Client: Which surface of the target does the binder cover?

Consultant: It lies across several strands and the neighbouring loops and helices of an MmcQ/YjbR family DNA-binding protein from an unclassified Leucobacter. Every structure and outcome here comes from computation, with none measured experimentally.

Client: The target sequence is: MTANTLRELITIPWLDELVVKLPGAVTFVKPEWDAYILAVGTKQFARLGEDGEGVPSITLKGDPHENEALRQAYPEVVPGYYSHKVHWNTIRFVPDATIPEERVRELIEHAYEIVFGSLSKKLQAELSRDSAT

The starting antibody Fv is: VH: EVQLVESGGSVVQPGRALRLSCAASGITISNALNYWVRQAPGKGLEWLGVIVGRGSRTYYADSVKGRFTISRDNSKNTLYLQMNSLRIEDTAVYYCAKPEFVELLDDDLEDVWGQGTTVTVSS VL: QSVLTQPRSVSGSPGQSVTISCTGTSSDFGDDTLVSWYQQHPGKAPKFMIYDTSKRASGVPDRFSGSKSGNTASLIISGLQAEDEADYYCSSARSLISAVFGGGTQLTVL

How are residues labelled?

Consultant: Binder residues carry HC for heavy chain or LC for light chain, and unlabelled ones are the target's. Numbering runs sequentially along each chain. Each mutant is built on the reference, the best design so far, and compared with it.

Client: What happens with HC L105N and LC S95A?

Consultant: The mutant ranks level, so the reference stays. In CDR-H3, leucine rests against Y82, whereas asparagine only grazes W33. In CDR-L3, alanine sits against G41 as serine does, suggesting that the hydroxyl is dispensable.

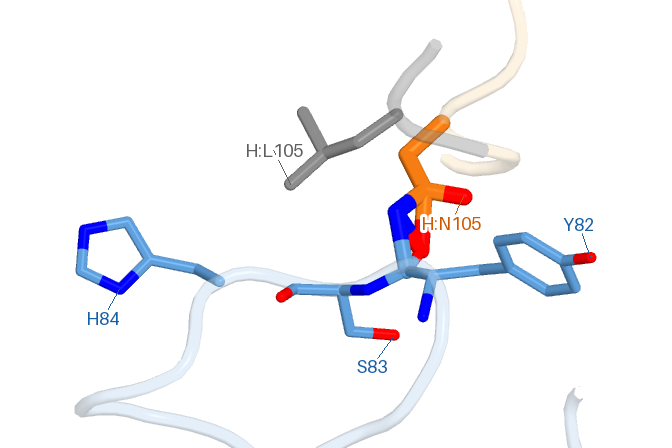
HC L105N near Y82, S83 and H84, with the old side chain gray, the new one orange and target residues blue. Throughout, dashed lines are the polar contacts of just the one model drawn; the text follows the consensus of the predictions, so the two can differ.

Client: And HC D106Y?

Consultant: It outperforms in silico and becomes the reference. This CDR-H3 aspartate has no lasting contact, while tyrosine reaches Y82 in a target loop. An aromatic ring offers that side chain a broad surface, which may explain the gain.

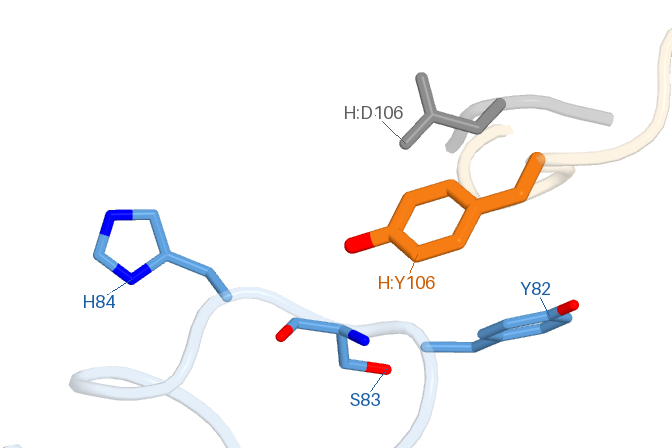
HC D106Y near Y82, S83 and H84, with the old binder overlaid on the new pose.

Client: How about HC N31I with HC L105Y?

Consultant: The ranking hardly moves, and neither is kept. Isoleucine preserves the CDR-H1 backbone hydrogen bond to V29 and adds packing with V29 and Y36. HC L105 has no stable partner in this reference, whereas tyrosine meets S83 and H84. The loss of contact between LC L96 and T42 may offset these additions.

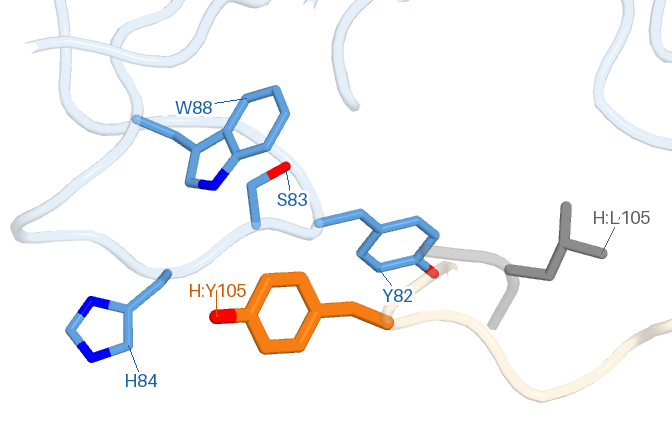
HC L105Y near Y82, S83, H84 and W88, with the old binder overlaid on the new pose.

Client: What does HC N31G do?

Consultant: It ties with the reference and is set aside. The bond to V29 survives, as it needs only backbone atoms. Elsewhere, HC R54 gains contact with Y36 and LC R94 with L123.

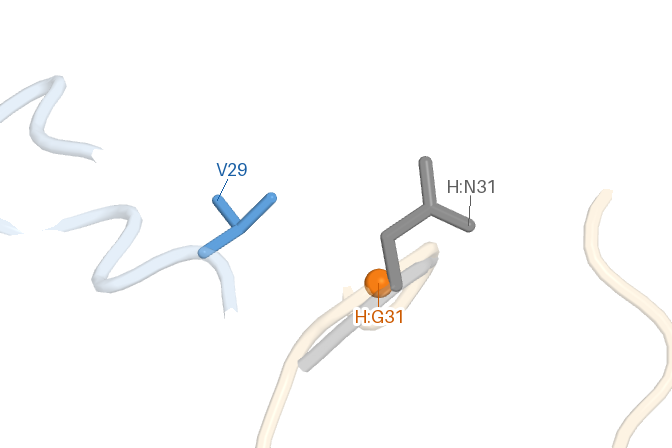
HC N31G beside V29.

Client: What about HC Y106E with LC S95T?

Consultant: This pair performs about equally and is not adopted. Glutamate gives up the tyrosine's contact with Y82, while threonine stays against G41. Either threonine compensates or the aromatic contact matters less than it first appears.

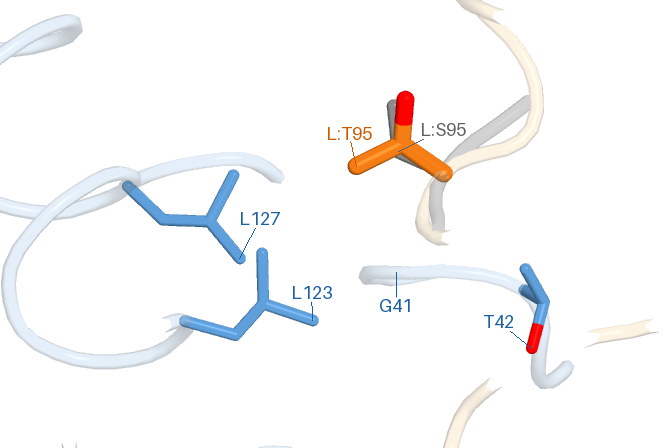
LC S95T with G41, T42, L123 and L127.

Client: And HC N31G with LC S95V?

Consultant: The mutant ranks better, and both substitutions carry forward. Glycine keeps the V29 bond, and the Y36 and L123 contacts return. Valine, like serine, lies against G41. Since glycine alone is neutral, valine probably makes the difference, though it may need glycine alongside. Its nonpolar branch could suit the nearby L123 and L127.

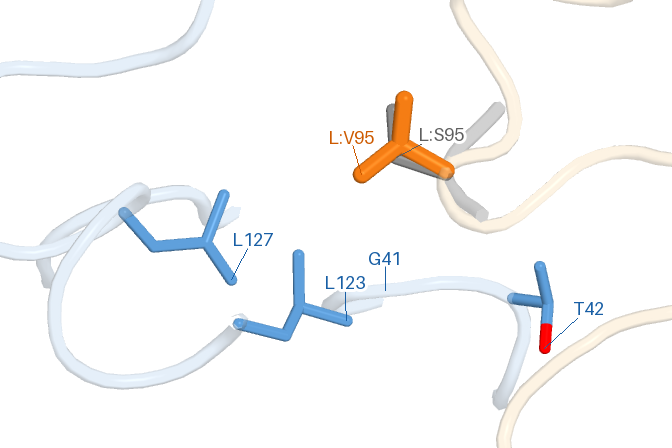
LC S95V with G41, T42, L123 and L127.

Client: How do HC G53E and LC S27D fare?

Consultant: They rank far worse and are dropped. In CDR-H2, glycine only skims T27 and F28, while glutamate presses against T27 and hydrogen-bonds to it. In CDR-L1, aspartate turns a faint contact with K122 into a salt bridge. However, HC V52 loses F28, HC R54 loses Y36 and HC L104 loses R47. The new bonds may come at the cost of the surrounding fit.

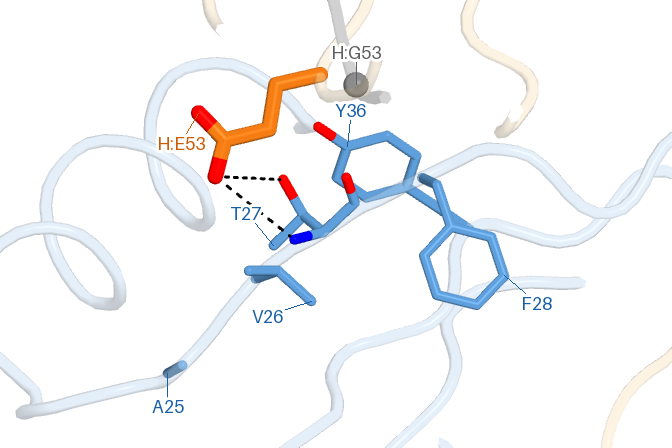
HC G53E with A25, V26, T27, F28 and Y36.

Client: What about HC G55R?

Consultant: It makes no real difference, so the reference stands. This CDR-H2 glycine has no regular partner, and arginine merely brushes V20, apparently too peripheral to matter.

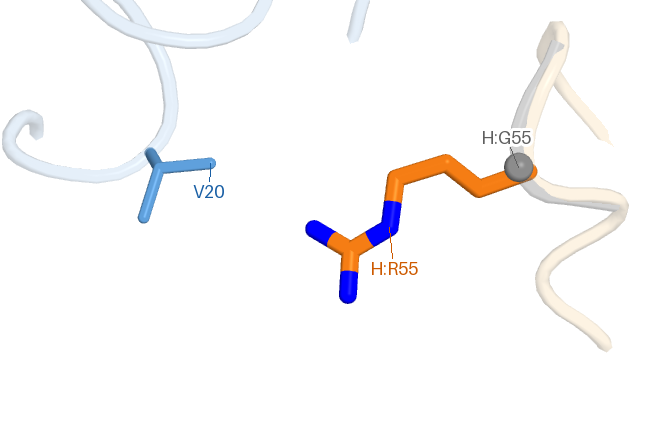
HC G55R near V20.

Client: And HC A32I?

Consultant: It ranks much the same and is not retained. In CDR-H1, alanine lightly touches F28, V29 and P31, while isoleucine settles against V29 and P31. The extra nonpolar bulk seems tolerated but unrewarded.

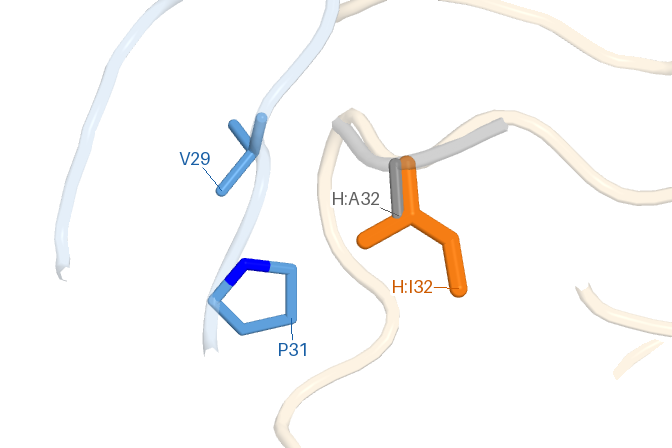
HC A32I beside V29 and P31.

Client: What comes of HC V52M with LC S27W?

Consultant: The pair underperforms in silico and is discarded. Methionine trades valine's contact with F28 for one with V26. Tryptophan spreads over K122, L123 and E126, where serine just skirts K122, but the salt bridge from LC R94 to E126 disappears, as does the contact between HC R54 and Y36. Either substitution could be responsible.

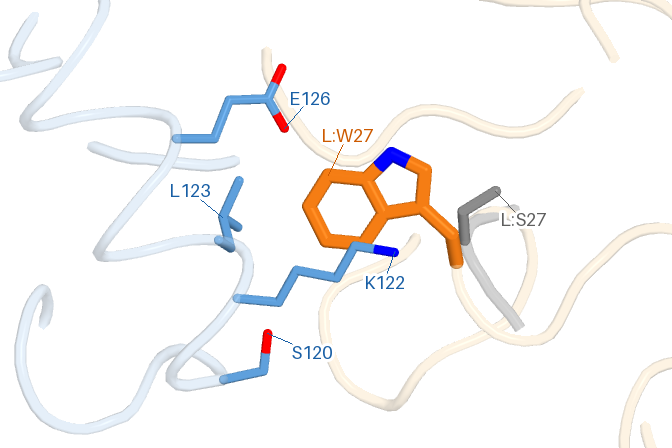
LC S27W with S120, K122, L123 and E126.

Client: And HC G53L?

Consultant: It ranks far worse, leaving the reference unchanged. Leucine goes beyond glycine's light touch, lying against V26 and T27 and making a backbone hydrogen bond to T27. Yet HC V52 again loses F28, and HC L104 loses R47 and Y82. Glutamate and leucine both accompany a steep fall, which suggests that this position needs glycine's small size or backbone flexibility.

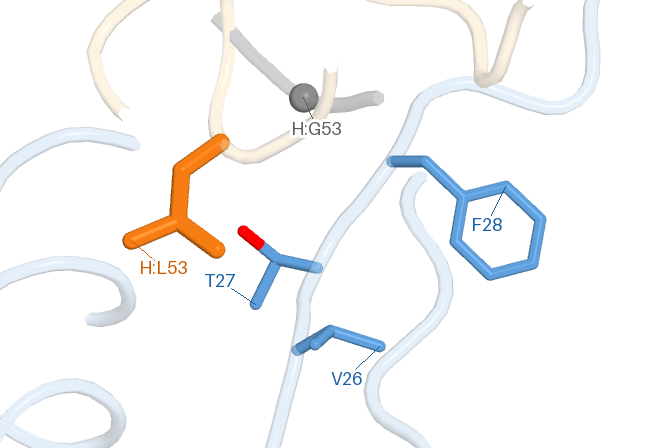
HC G53L with V26, T27 and F28.

Client: What about HC V52I with HC V102L?

Consultant: Together they outperform in silico, giving a new reference. HC I52 holds F28, as valine does, and also reaches V26. In CDR-H3, HC L102 keeps valine's contacts with W33 and Q44 and extends to I37 and K43. Slightly larger hydrophobic side chains plausibly fill space without sacrificing old partners, although the credit cannot be divided.

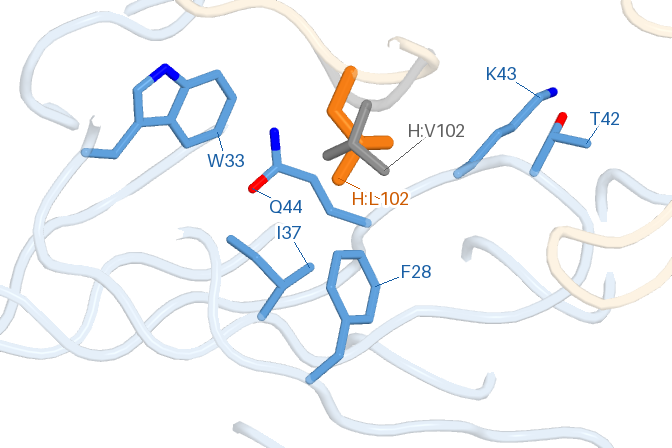
HC V102L with F28, W33, I37, T42, K43 and Q44.

Client: How does HC L33P with HC G55R turn out?

Consultant: It falls far below the reference and is rejected. In CDR-H1, proline still meets F28 as leucine does, and arginine now just reaches E17, where glycine touches nothing consistently. HC I52 loses V26 and HC L102 loses I37. Because HC G55R is neutral on an earlier reference, proline is the likelier cause, perhaps by constraining the backbone.

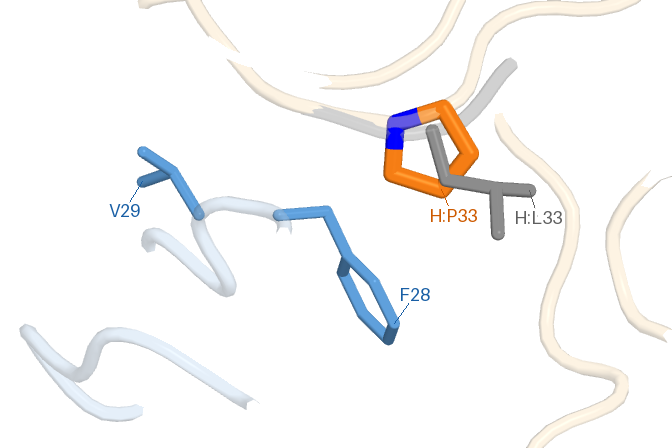
HC L33P beside F28 and V29.

Client: And HC A32L with LC V95T?

Consultant: This mutant ranks worse, so neither is taken up. Leucine makes firmer contact than alanine with V29 and P31. Threonine sits against G41, while valine here lightly borders G41, T42, L123 and L127. CDR-H3 meanwhile loses contacts with K43, R47 and Y82. Added bulk or added polarity might be to blame, but the pair cannot show which.

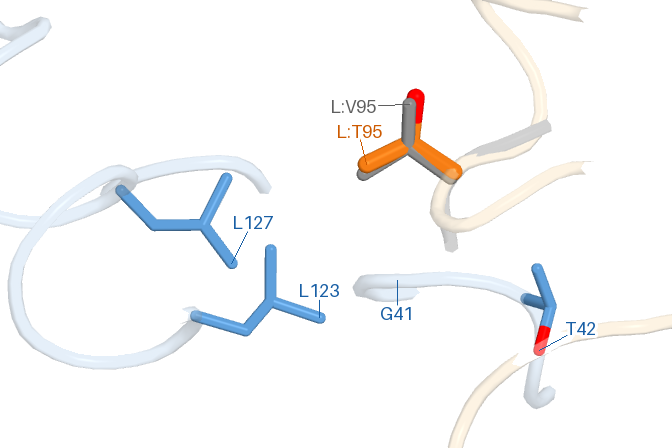
LC V95T with G41, T42, L123 and L127.

Client: What about HC S30H with HC L33V?

Consultant: It underperforms in silico, and the reference holds. Histidine, like serine, only grazes V29, and valine keeps leucine's contact with F28. HC L105 loses Y82, which it touches again in this reference. The shorter valine may fit F28 less well, but the local contacts do not explain the drop.

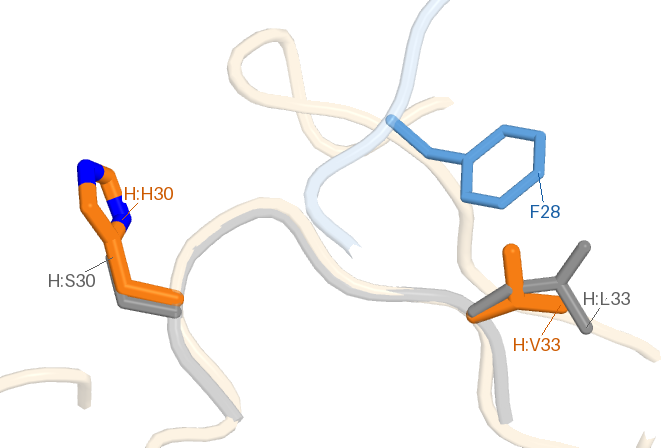
HC L33V and HC S30H, with the target's F28.

Client: Which design ranks best overall?

Consultant: The one combining HC N31G, HC V52I, HC V102L, HC D106Y and LC S95V. It ranks far better than the start, with a confidently predicted interface.

Its sequence is: VH: EVQLVESGGSVVQPGRALRLSCAASGITISGALNYWVRQAPGKGLEWLGVIIGRGSRTYYADSVKGRFTISRDNSKNTLYLQMNSLRIEDTAVYYCAKPEFLELLYDDLEDVWGQGTTVTVSS VL: QSVLTQPRSVSGSPGQSVTISCTGTSSDFGDDTLVSWYQQHPGKAPKFMIYDTSKRASGVPDRFSGSKSGNTASLIISGLQAEDEADYYCSSARVLISAVFGGGTQLTVL

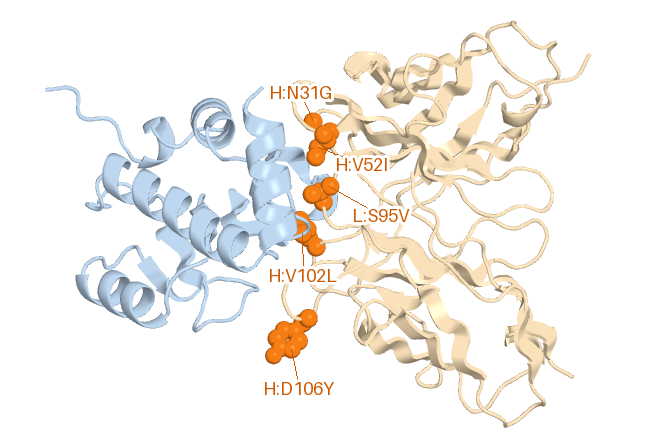
The final complex, with the target pale blue, the binder pale orange and side chains that differ from the start as orange spheres.

Client: So what does this target want from a binder?

Consultant: The predictions favor closely fitted aliphatic side chains: HC L33, HC I52 and LC L96 around F28, HC L102 against W33 and I37, and HC L104 and HC L105 toward Y82. They also lean toward valine at LC 95 and tyrosine at HC 106, although that tyrosine is not among the final model's main contacts.

Around this core, the best model keeps salt bridges from HC R54 to D16, HC K98 to E32, HC E100 to K30 and LC R94 to E126. HC G31 and LC L96 make backbone hydrogen bonds to V29 and G41, while HC D107 and LC D32 hydrogen-bond to W33 and S120.

The predictions argue most clearly against replacing HC G53 and, less directly, against proline or valine at HC 33. Extra bulk at HC 32, HC 55 or LC 27 shows no benefit. Above all, they disfavor new contacts that displace the existing ones around F28 and Y82.